User: The target is Mini-ribonuclease 3 from Bacillota.

Target sequence: MKVQQINATTLAYLGDSVYEVYIREHLINSGNYKVDKLHKAATKYVSAKAQSMIITKLRASEFLTDEEEGAYKRGRNRHTNTLPKNTSPMTYKEATGFEALIGYLYMVGQNDRLAEIINKAIEIVG

Starting minibinder: VKNKREFIVLAVELANLAQQEKKDPEVRRIIRQMKSLFIALVLLRRGKDSAKSRAKRLLDKFERIAKKNPKMRKIIRAIMKVLS

The predicted pose of the binder on its target:
């Protein structure tokens, strides 16, 4: 299956999962958290609000390549008839775009670049 | 695990098919647990072999849910075969 044939929602689902795994491993390797407390600690990195802030800063600093910008936009711009009540429409779209970017890099096997972007995300959150 | 990339590709195919058929309530049950499957498979790809049993349990559940969906069952069984 070529990556261009993958539904943008599917890429975002994959990206959500990939990003959460990387964040949880980061937190474990930092030595600051036990497994039973990882869920709460991860929220500041993986929430839609956090993802929206991260991708906004990555784009403002021109950190993304044209290819990566495209993957983000395809996720951000997908049509939906349902908007979440607890998250602004823009925050949700930005977070979905970030997740689609992560899923894209994972699927095309750009693992070093994937790690670089996630490390930058961690730096941004602080 | 022999072909770590293959089971991720197959899981993406499963997720893609589930999205196309999301009006079916049984398919929505699988969609709700797709994140858990992806997490287990990503962990397994990163060398966390303990995630294999969780992936197999989820796929067993998905196979039972999809008993009337031959296309989904075929993909589910293909993932399970790669994990064997």
């Amino acid at each position: 299956m070529k990556v261009q044939q993958i539904n943008a929602t599917t890429l975002a689902y994959l990206g959500d999962s990939v990003y959460e795994v990387y964040i949880r491993e980061h937190l474990i390797n930092s030595g600051n958290y036990k497994v039973d407390k990882l869920h709460k600690a991860a929220t500041k990195y993986v929430s839609a609000k956090a993802q929206s802030m991260i991708i906004t800063k990555l784009r403002a600093s021109e950190f993304l390549t044209d290819e990566e910008e495209g993957a983000y936009k395809r996720g951000r711009n997908r049509h939906t008839n349902t908007l979440p009540k607890n998250t602004s429409p823009m925050t949700y779209k930005e977070a979905t775009g970030f997740e689609a970017l992560i899923g894209y890099l994972y699927m095309v096997g750009q693992n070093d670049r994937l790690a670089e972007i996630i490390n930058k995300a961690i730096e941004i959150v602080g | 695990v022999k072909n770590k990339r293959e089971f991720i590709v197959l899981a993406v195919e499963l997720a893609n098919l589930a999205q196309q058929e999301k009006k079916d309530p049984e398919v929505r049950r699988i969609i709700r647990q797709m994140k858990s499957l992806f997490i287990a498979l990503v962990l397994l790809r990163r060398g966390k072999d303990s995630a294999k049993s969780r992936a197999k349990r989820l796929l067993d559940k998905f196979e039972r849910i999809a008993k009337k969906n031959p296309k989904m069952r075929k993909i589910i069984r293909a993932i399970m075969k790669v994990l064997s």

Model: The structures here are models, and every effect on binding is predicted from them rather than measured.

User: What does Glu13Val/Asn16Thr/Ile39Ser do in the first round?

Model: It is predicted to weaken binding greatly, so the start remains the running best. In the binder's first helix, Glu13 lay against target Met1, while Asn16 hydrogen-bonded to target Thr10 and the Asn7 backbone. In its second helix, Ile39 rested on target Ser17. The shorter replacements may not reach those partners, but the variant cannot be placed reliably, and no single change can be blamed.

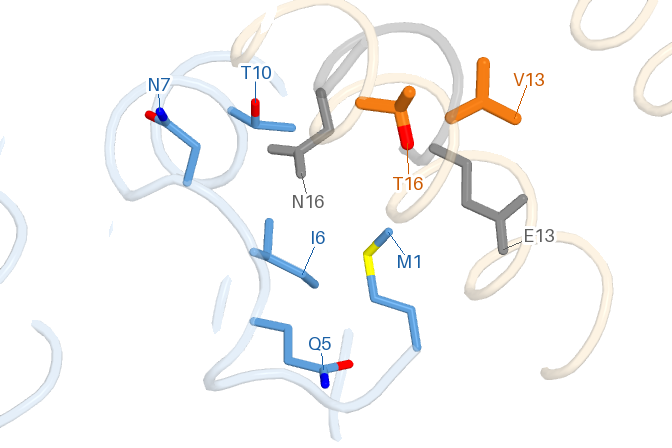
Asn16Thr and Glu13Val are overlaid on the earlier pose near target Met1, Asn7 and Thr10, with old side chains gray, new ones orange and target residues blue. Dashes in these pictures mark polar contacts in a single prediction; only those that persist from model to model count as bonds in the text.

User: What about Val12Asn?

Model: Predicted binding is much weaker, and the change is dropped. Val12, in the binder's first helix, nestled against target Ile6 and Met107. Asparagine only grazes target Thr10, Leu14 and Met107, and binder Asn16 loses its bond to the target backbone. A polar amide seems poorly suited to this greasy patch.

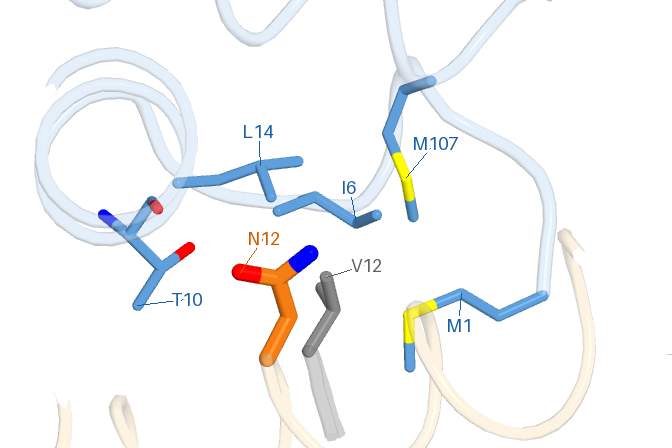
Val12Asn is shown beside target Ile6, Thr10, Leu14 and Met107.

User: How does Ala15Met fare?

Model: It is predicted to strengthen binding and joins the running best. Alanine, in the first helix, scarcely reached target Thr10, whereas methionine lies against both Thr10 and Tyr13. Its long, flexible, nonpolar side chain probably fills space that alanine left empty.

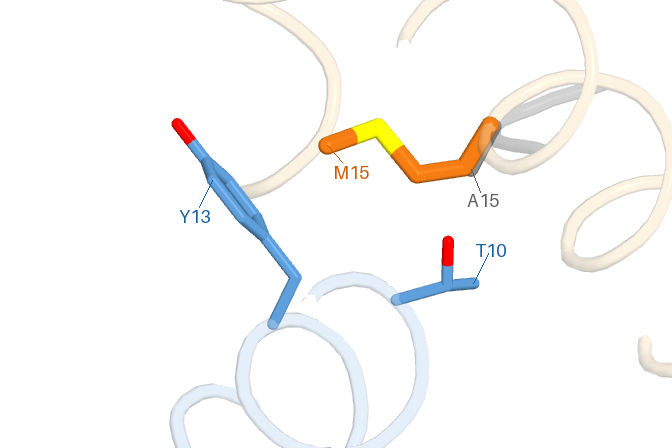
Ala15Met is shown with target Thr10 and Tyr13.

User: And Lys35Arg?

Model: It is predicted to be harmless but brings no clear gain, so lysine stays. Either residue forms salt bridges from the second helix to target Asp16 and Glu20, although arginine loses lysine's snug fit against Asp16. The shared positive charge likely explains the similar result.

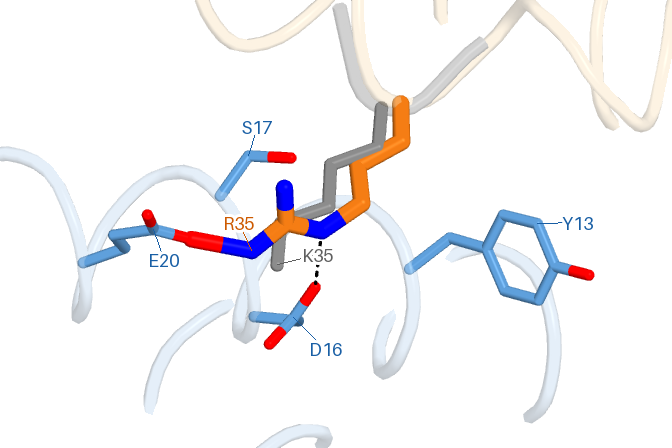
Lys35Arg appears near target Asp16, Ser17 and Glu20.

User: What happens with Val12Met/Ile39Arg/Val42Pro?

Model: The combination is predicted to be very damaging and is discarded. Binder Val12 had touched target Ile6 and Met107. On the second helix, Ile39 met target Ser17 and Val21, and binder Val42 also met Val21. No dependable pose emerges for the variant. The larger side chains might crowd the interface and proline might disrupt the helix, but this round cannot separate those effects.

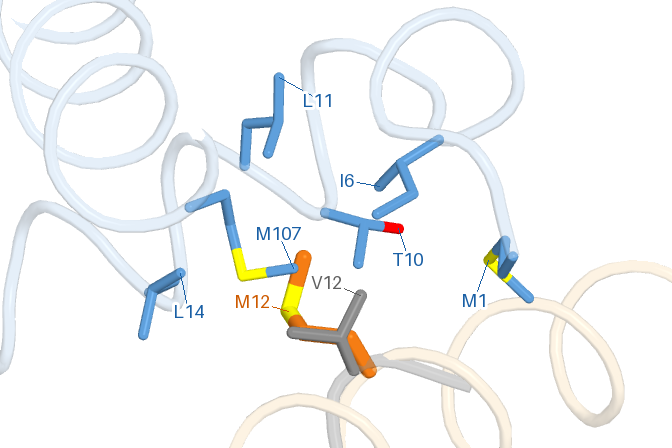
Val12Met is shown among target Met1, Ile6, Thr10, Leu14 and Met107.

User: What does Arg46Phe do?

Model: It is predicted to weaken binding, so arginine stays. From the second helix, Arg46 lay along target Tyr22 and Glu25, hydrogen-bonding to the former and forming a salt bridge with the latter. Phenylalanine leans on target Val21 and Tyr22 but can make neither bond. Binder Lys48 picks up a salt bridge to target Glu25, apparently without making up the loss.

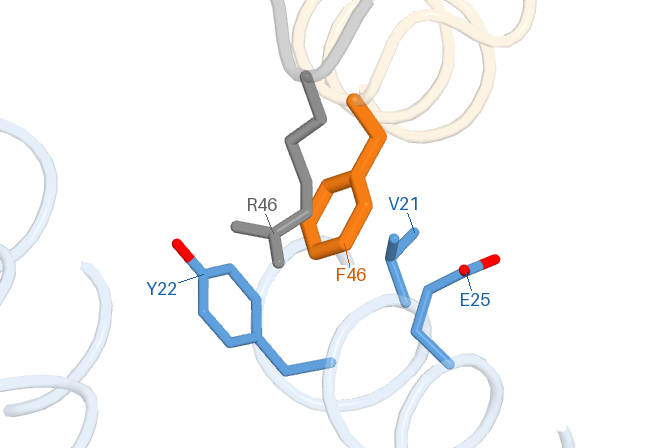
Arg46Phe is drawn with target Val21, Tyr22 and Glu25.

User: How about Ile8Arg/Leu43Ile/Arg46Glu?

Model: Predicted binding is far weaker, leaving the running best as it was. In the first helix, Arg8 keeps isoleucine's contact with target Tyr106 and adds Met107. In the second, Ile43 loses leucine's hold on target Val21, and binder Arg45 no longer hydrogen-bonds to target Tyr106. Binder Glu46 puts a negative charge beside target Glu25, where a salt bridge had been. Repulsion is a plausible contributor, though it is not isolated here.

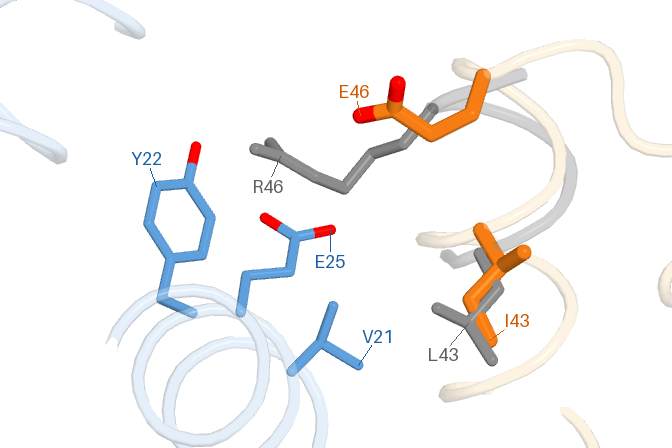
Arg46Glu and Leu43Ile appear beside target Val21, Tyr22 and Glu25.

User: What comes of Val12Ser/Asn16Tyr/Met34Val?

Model: This set is predicted to be very harmful and is not kept. Serine may give up valine's nonpolar fit with target Ile6 and Met107, while bulky tyrosine may disturb asparagine's bonds to target Asn7 and Thr10. Binder Met34, in the second helix, had no consistent target contact. Without a trustworthy pose for the variant, these explanations remain guesses.

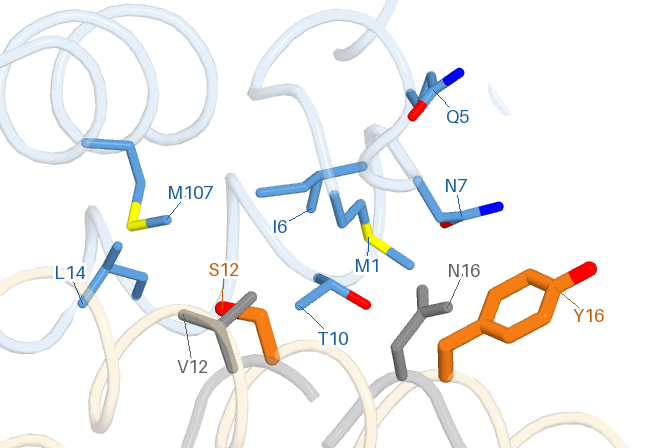
Val12Ser and Asn16Tyr are shown near target Ile6, Asn7, Thr10 and Met107.

User: And Leu43Lys?

Model: It is predicted to be tolerated, without displacing the running best. Like leucine, lysine rests against target Val21, probably using the hydrocarbon stretch of its side chain as a stand-in.

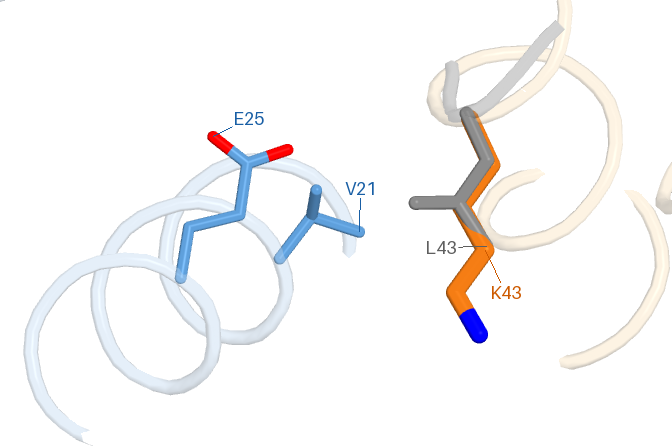
Leu43Lys is drawn with target Val21 and Glu25.

User: How does Met15Arg fare?

Model: It is predicted to weaken binding sharply, so methionine stays. Arginine still lies against target Thr10 and Tyr13 and even adds a hydrogen bond to Thr10, while binder Lys35 loses its close fit against target Asp16. The contacts do not explain so large a drop. One possibility is the cost of partly burying a charge without an opposite charge to pair with.

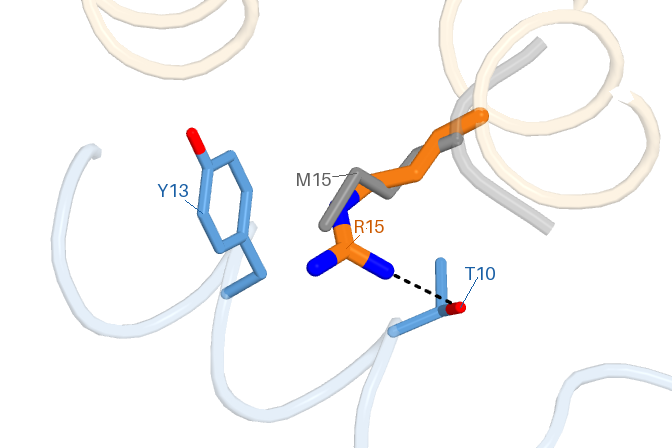
Met15Arg appears beside target Thr10 and Tyr13.

User: What does Gln19Leu do?

Model: Predicted binding is stronger, and Leu19 joins Met15 in the running best. This first-helix glutamine hydrogen-bonded to target Tyr13 at the start, but by this round it only brushed Asn7, Thr9, Thr10 and Tyr13. Leucine settles against target Asn7 and Thr9, suggesting that a close nonpolar fit serves better than a loosely engaged amide.

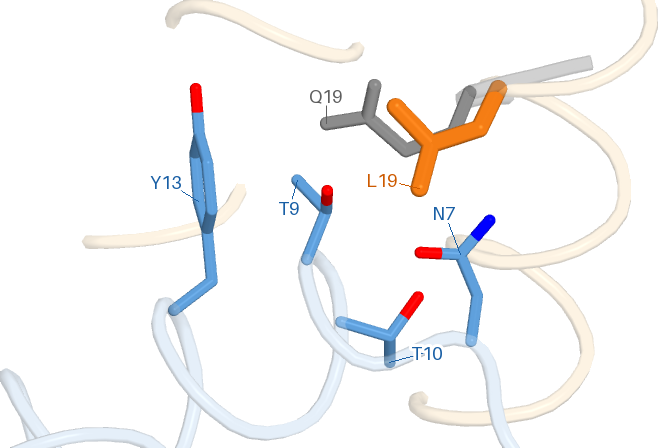
Gln19Leu is shown with target Asn7, Thr9, Thr10 and Tyr13.

User: What about Lys35Arg on this background?

Model: Predicted binding is again about the same, and lysine is retained. Arginine reproduces its salt bridges to target Asp16 and Glu20, its fit against Asp16 and a backbone hydrogen bond with target Ser17. The two basic residues look interchangeable here.

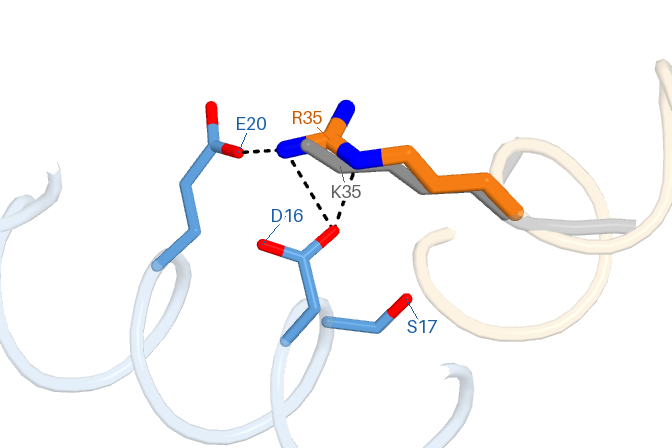
Lys35Arg is drawn beside target Asp16, Ser17 and Glu20.

User: What happens with Asn16Asp/Lys35Arg/Arg45Ala?

Model: Together they are predicted to be advantageous, and all three enter the running best. The binder's new Asp16 preserves the hydrogen bonds to target Thr10 and the Asn7 backbone, and binder Arg35 preserves lysine's contacts. Ala45, in the second helix, hardly reaches target Tyr106, which arginine had leaned on and hydrogen-bonded to. These contacts do not account for the gain. Lys35Arg was neutral alone, so the other changes probably contribute, but neither can be credited individually.

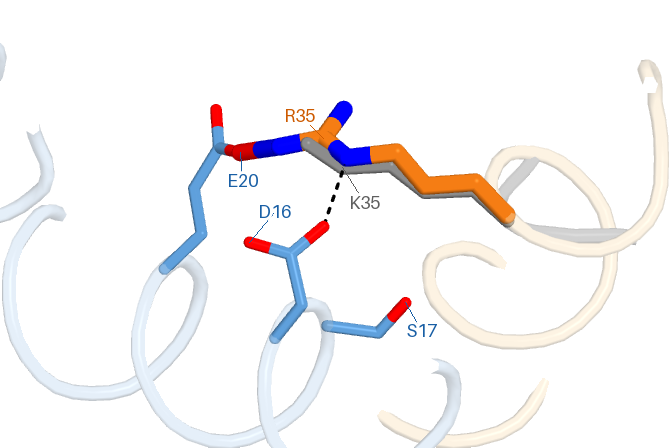
Lys35Arg from this combination is shown with target Asp16, Ser17 and Glu20.

User: How about Val12Gln?

Model: It is predicted to be highly damaging, so valine stays. In the running best, Val12 sits among target Met1, Ile6, Thr10 and Met107. Glutamine hydrogen-bonds to target Asn7, Thr10 and the Gln5 backbone, but leaves Met1 and Met107. The binder shifts, and its Ile8 moves from target Tyr106 to Ile6. New hydrogen bonds apparently cannot replace the compact nonpolar fit.

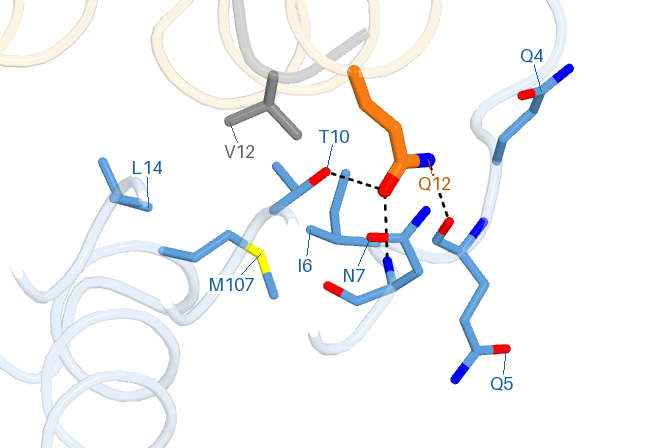
Val12Gln appears among target Gln5, Ile6, Asn7, Thr10 and Met107.

User: And Phe38His?

Model: Predicted binding is weaker, and the change is dropped. Phe38, in the second helix, pressed against target Tyr13 and Leu14, which histidine merely skims. Binder Val12, Leu19 and Ile31 also lose contact with target Thr10, Asn7 and Tyr13, respectively. The smaller, more polar ring may loosen the surrounding interface.

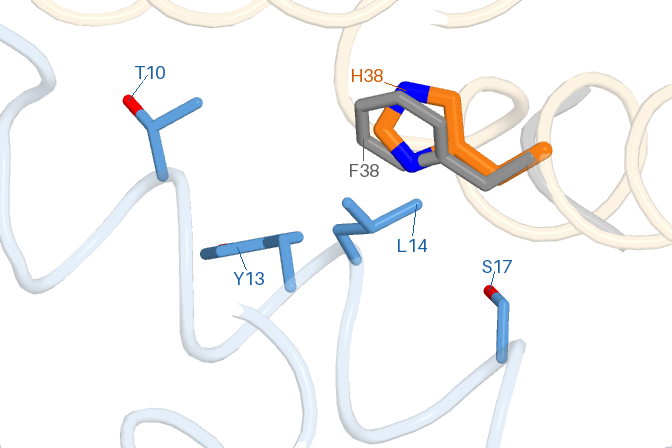
Phe38His is shown near target Tyr13, Leu14 and Ser17.

User: What comes of Ile31Val/Arg35Phe/Lys48Gln?

Model: The trio is predicted to weaken binding greatly and is set aside. In the second helix, Val31 nearly loses isoleucine's contact with target Tyr13. Binder Phe35 touches target Asp16 and Ser17 but forfeits the salt bridges to Asp16 and Glu20. Binder position 48, in a loop, only grazes target Glu25 either way. Lost charge pairing is a likely factor, although the changes are not separated.

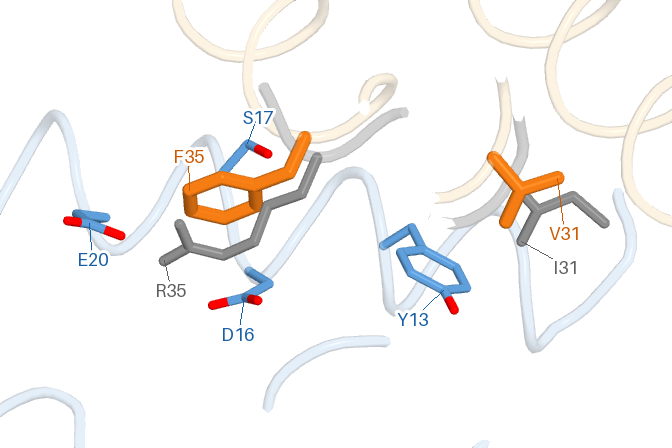
Arg35Phe and Ile31Val are drawn with target Tyr13, Asp16, Ser17 and Glu20.

User: What does Val9Gln do?

Model: It is predicted to be harmless, and the running best is unchanged. This first-helix valine only brushed target Met1 and Met107, and glutamine brushes just Met107. Nearby, binder Arg5 trades a hydrogen bond to the target's Met107 backbone for one to Asn111 and leans on Tyr106. Position 9 seems peripheral enough to accept a polar residue.

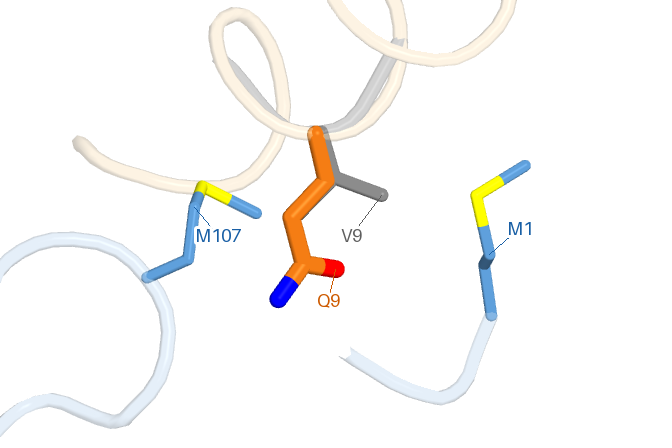
Val9Gln appears beside target Met1 and Met107.

User: Which design is best overall?

Model: It is the one carrying Ala15Met/Asn16Asp/Gln19Leu/Lys35Arg/Arg45Ala. Its predicted binding is much stronger than the start's, and its interface is modeled with confidence.

Final sequence: VKNKREFIVLAVELMDLALQEKKDPEVRRIIRQMRSLFIALVLLARGKDSAKSRAKRLLDKFERIAKKNPKMRKIIRAIMKVLS

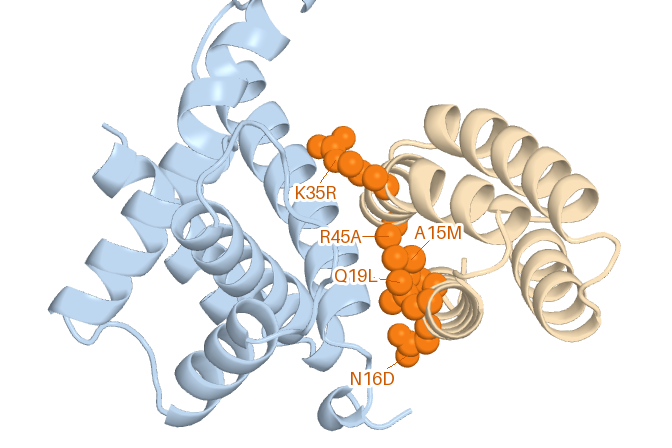
The final complex is shown with the target pale blue, the binder pale orange and side chains that differ from the start as orange spheres.

User: What does this target want from a binder?

Model: The predictions favor a close nonpolar fit supported by matched polar partners. On the binder's first helix, that means Ile8 against target Leu14 and Tyr106, compact Val12 against target Ile6 and Met107, Met15 across target Thr10 and Tyr13, and Leu19 on target Asn7 and Thr9. A short hydrogen-bonding residue at binder position 16, aspartate or asparagine, suits target Thr10 and the Asn7 backbone.

On the second helix, they favor Phe38 against target Tyr13 and Leu14, flanked by binder Ile31, Ile39 and Val42, whose individual importance is untested. They also favor lysine or arginine at binder position 35 for target Asp16 and Glu20, and arginine at 46 for target Tyr22 and Glu25. Binder positions 9 and 43 appear more forgiving, accepting glutamine and lysine respectively.

The predictions argue against polar amides at binder position 12, arginine at 15, histidine at 38 and phenylalanine at 46. Less directly, combined changes warn against proline at 42, an acid at 46 or losing the charge at 35. Where nonpolar side chains already fit, as at 12 and 15, the models favor keeping that fit over adding hydrogen bonds.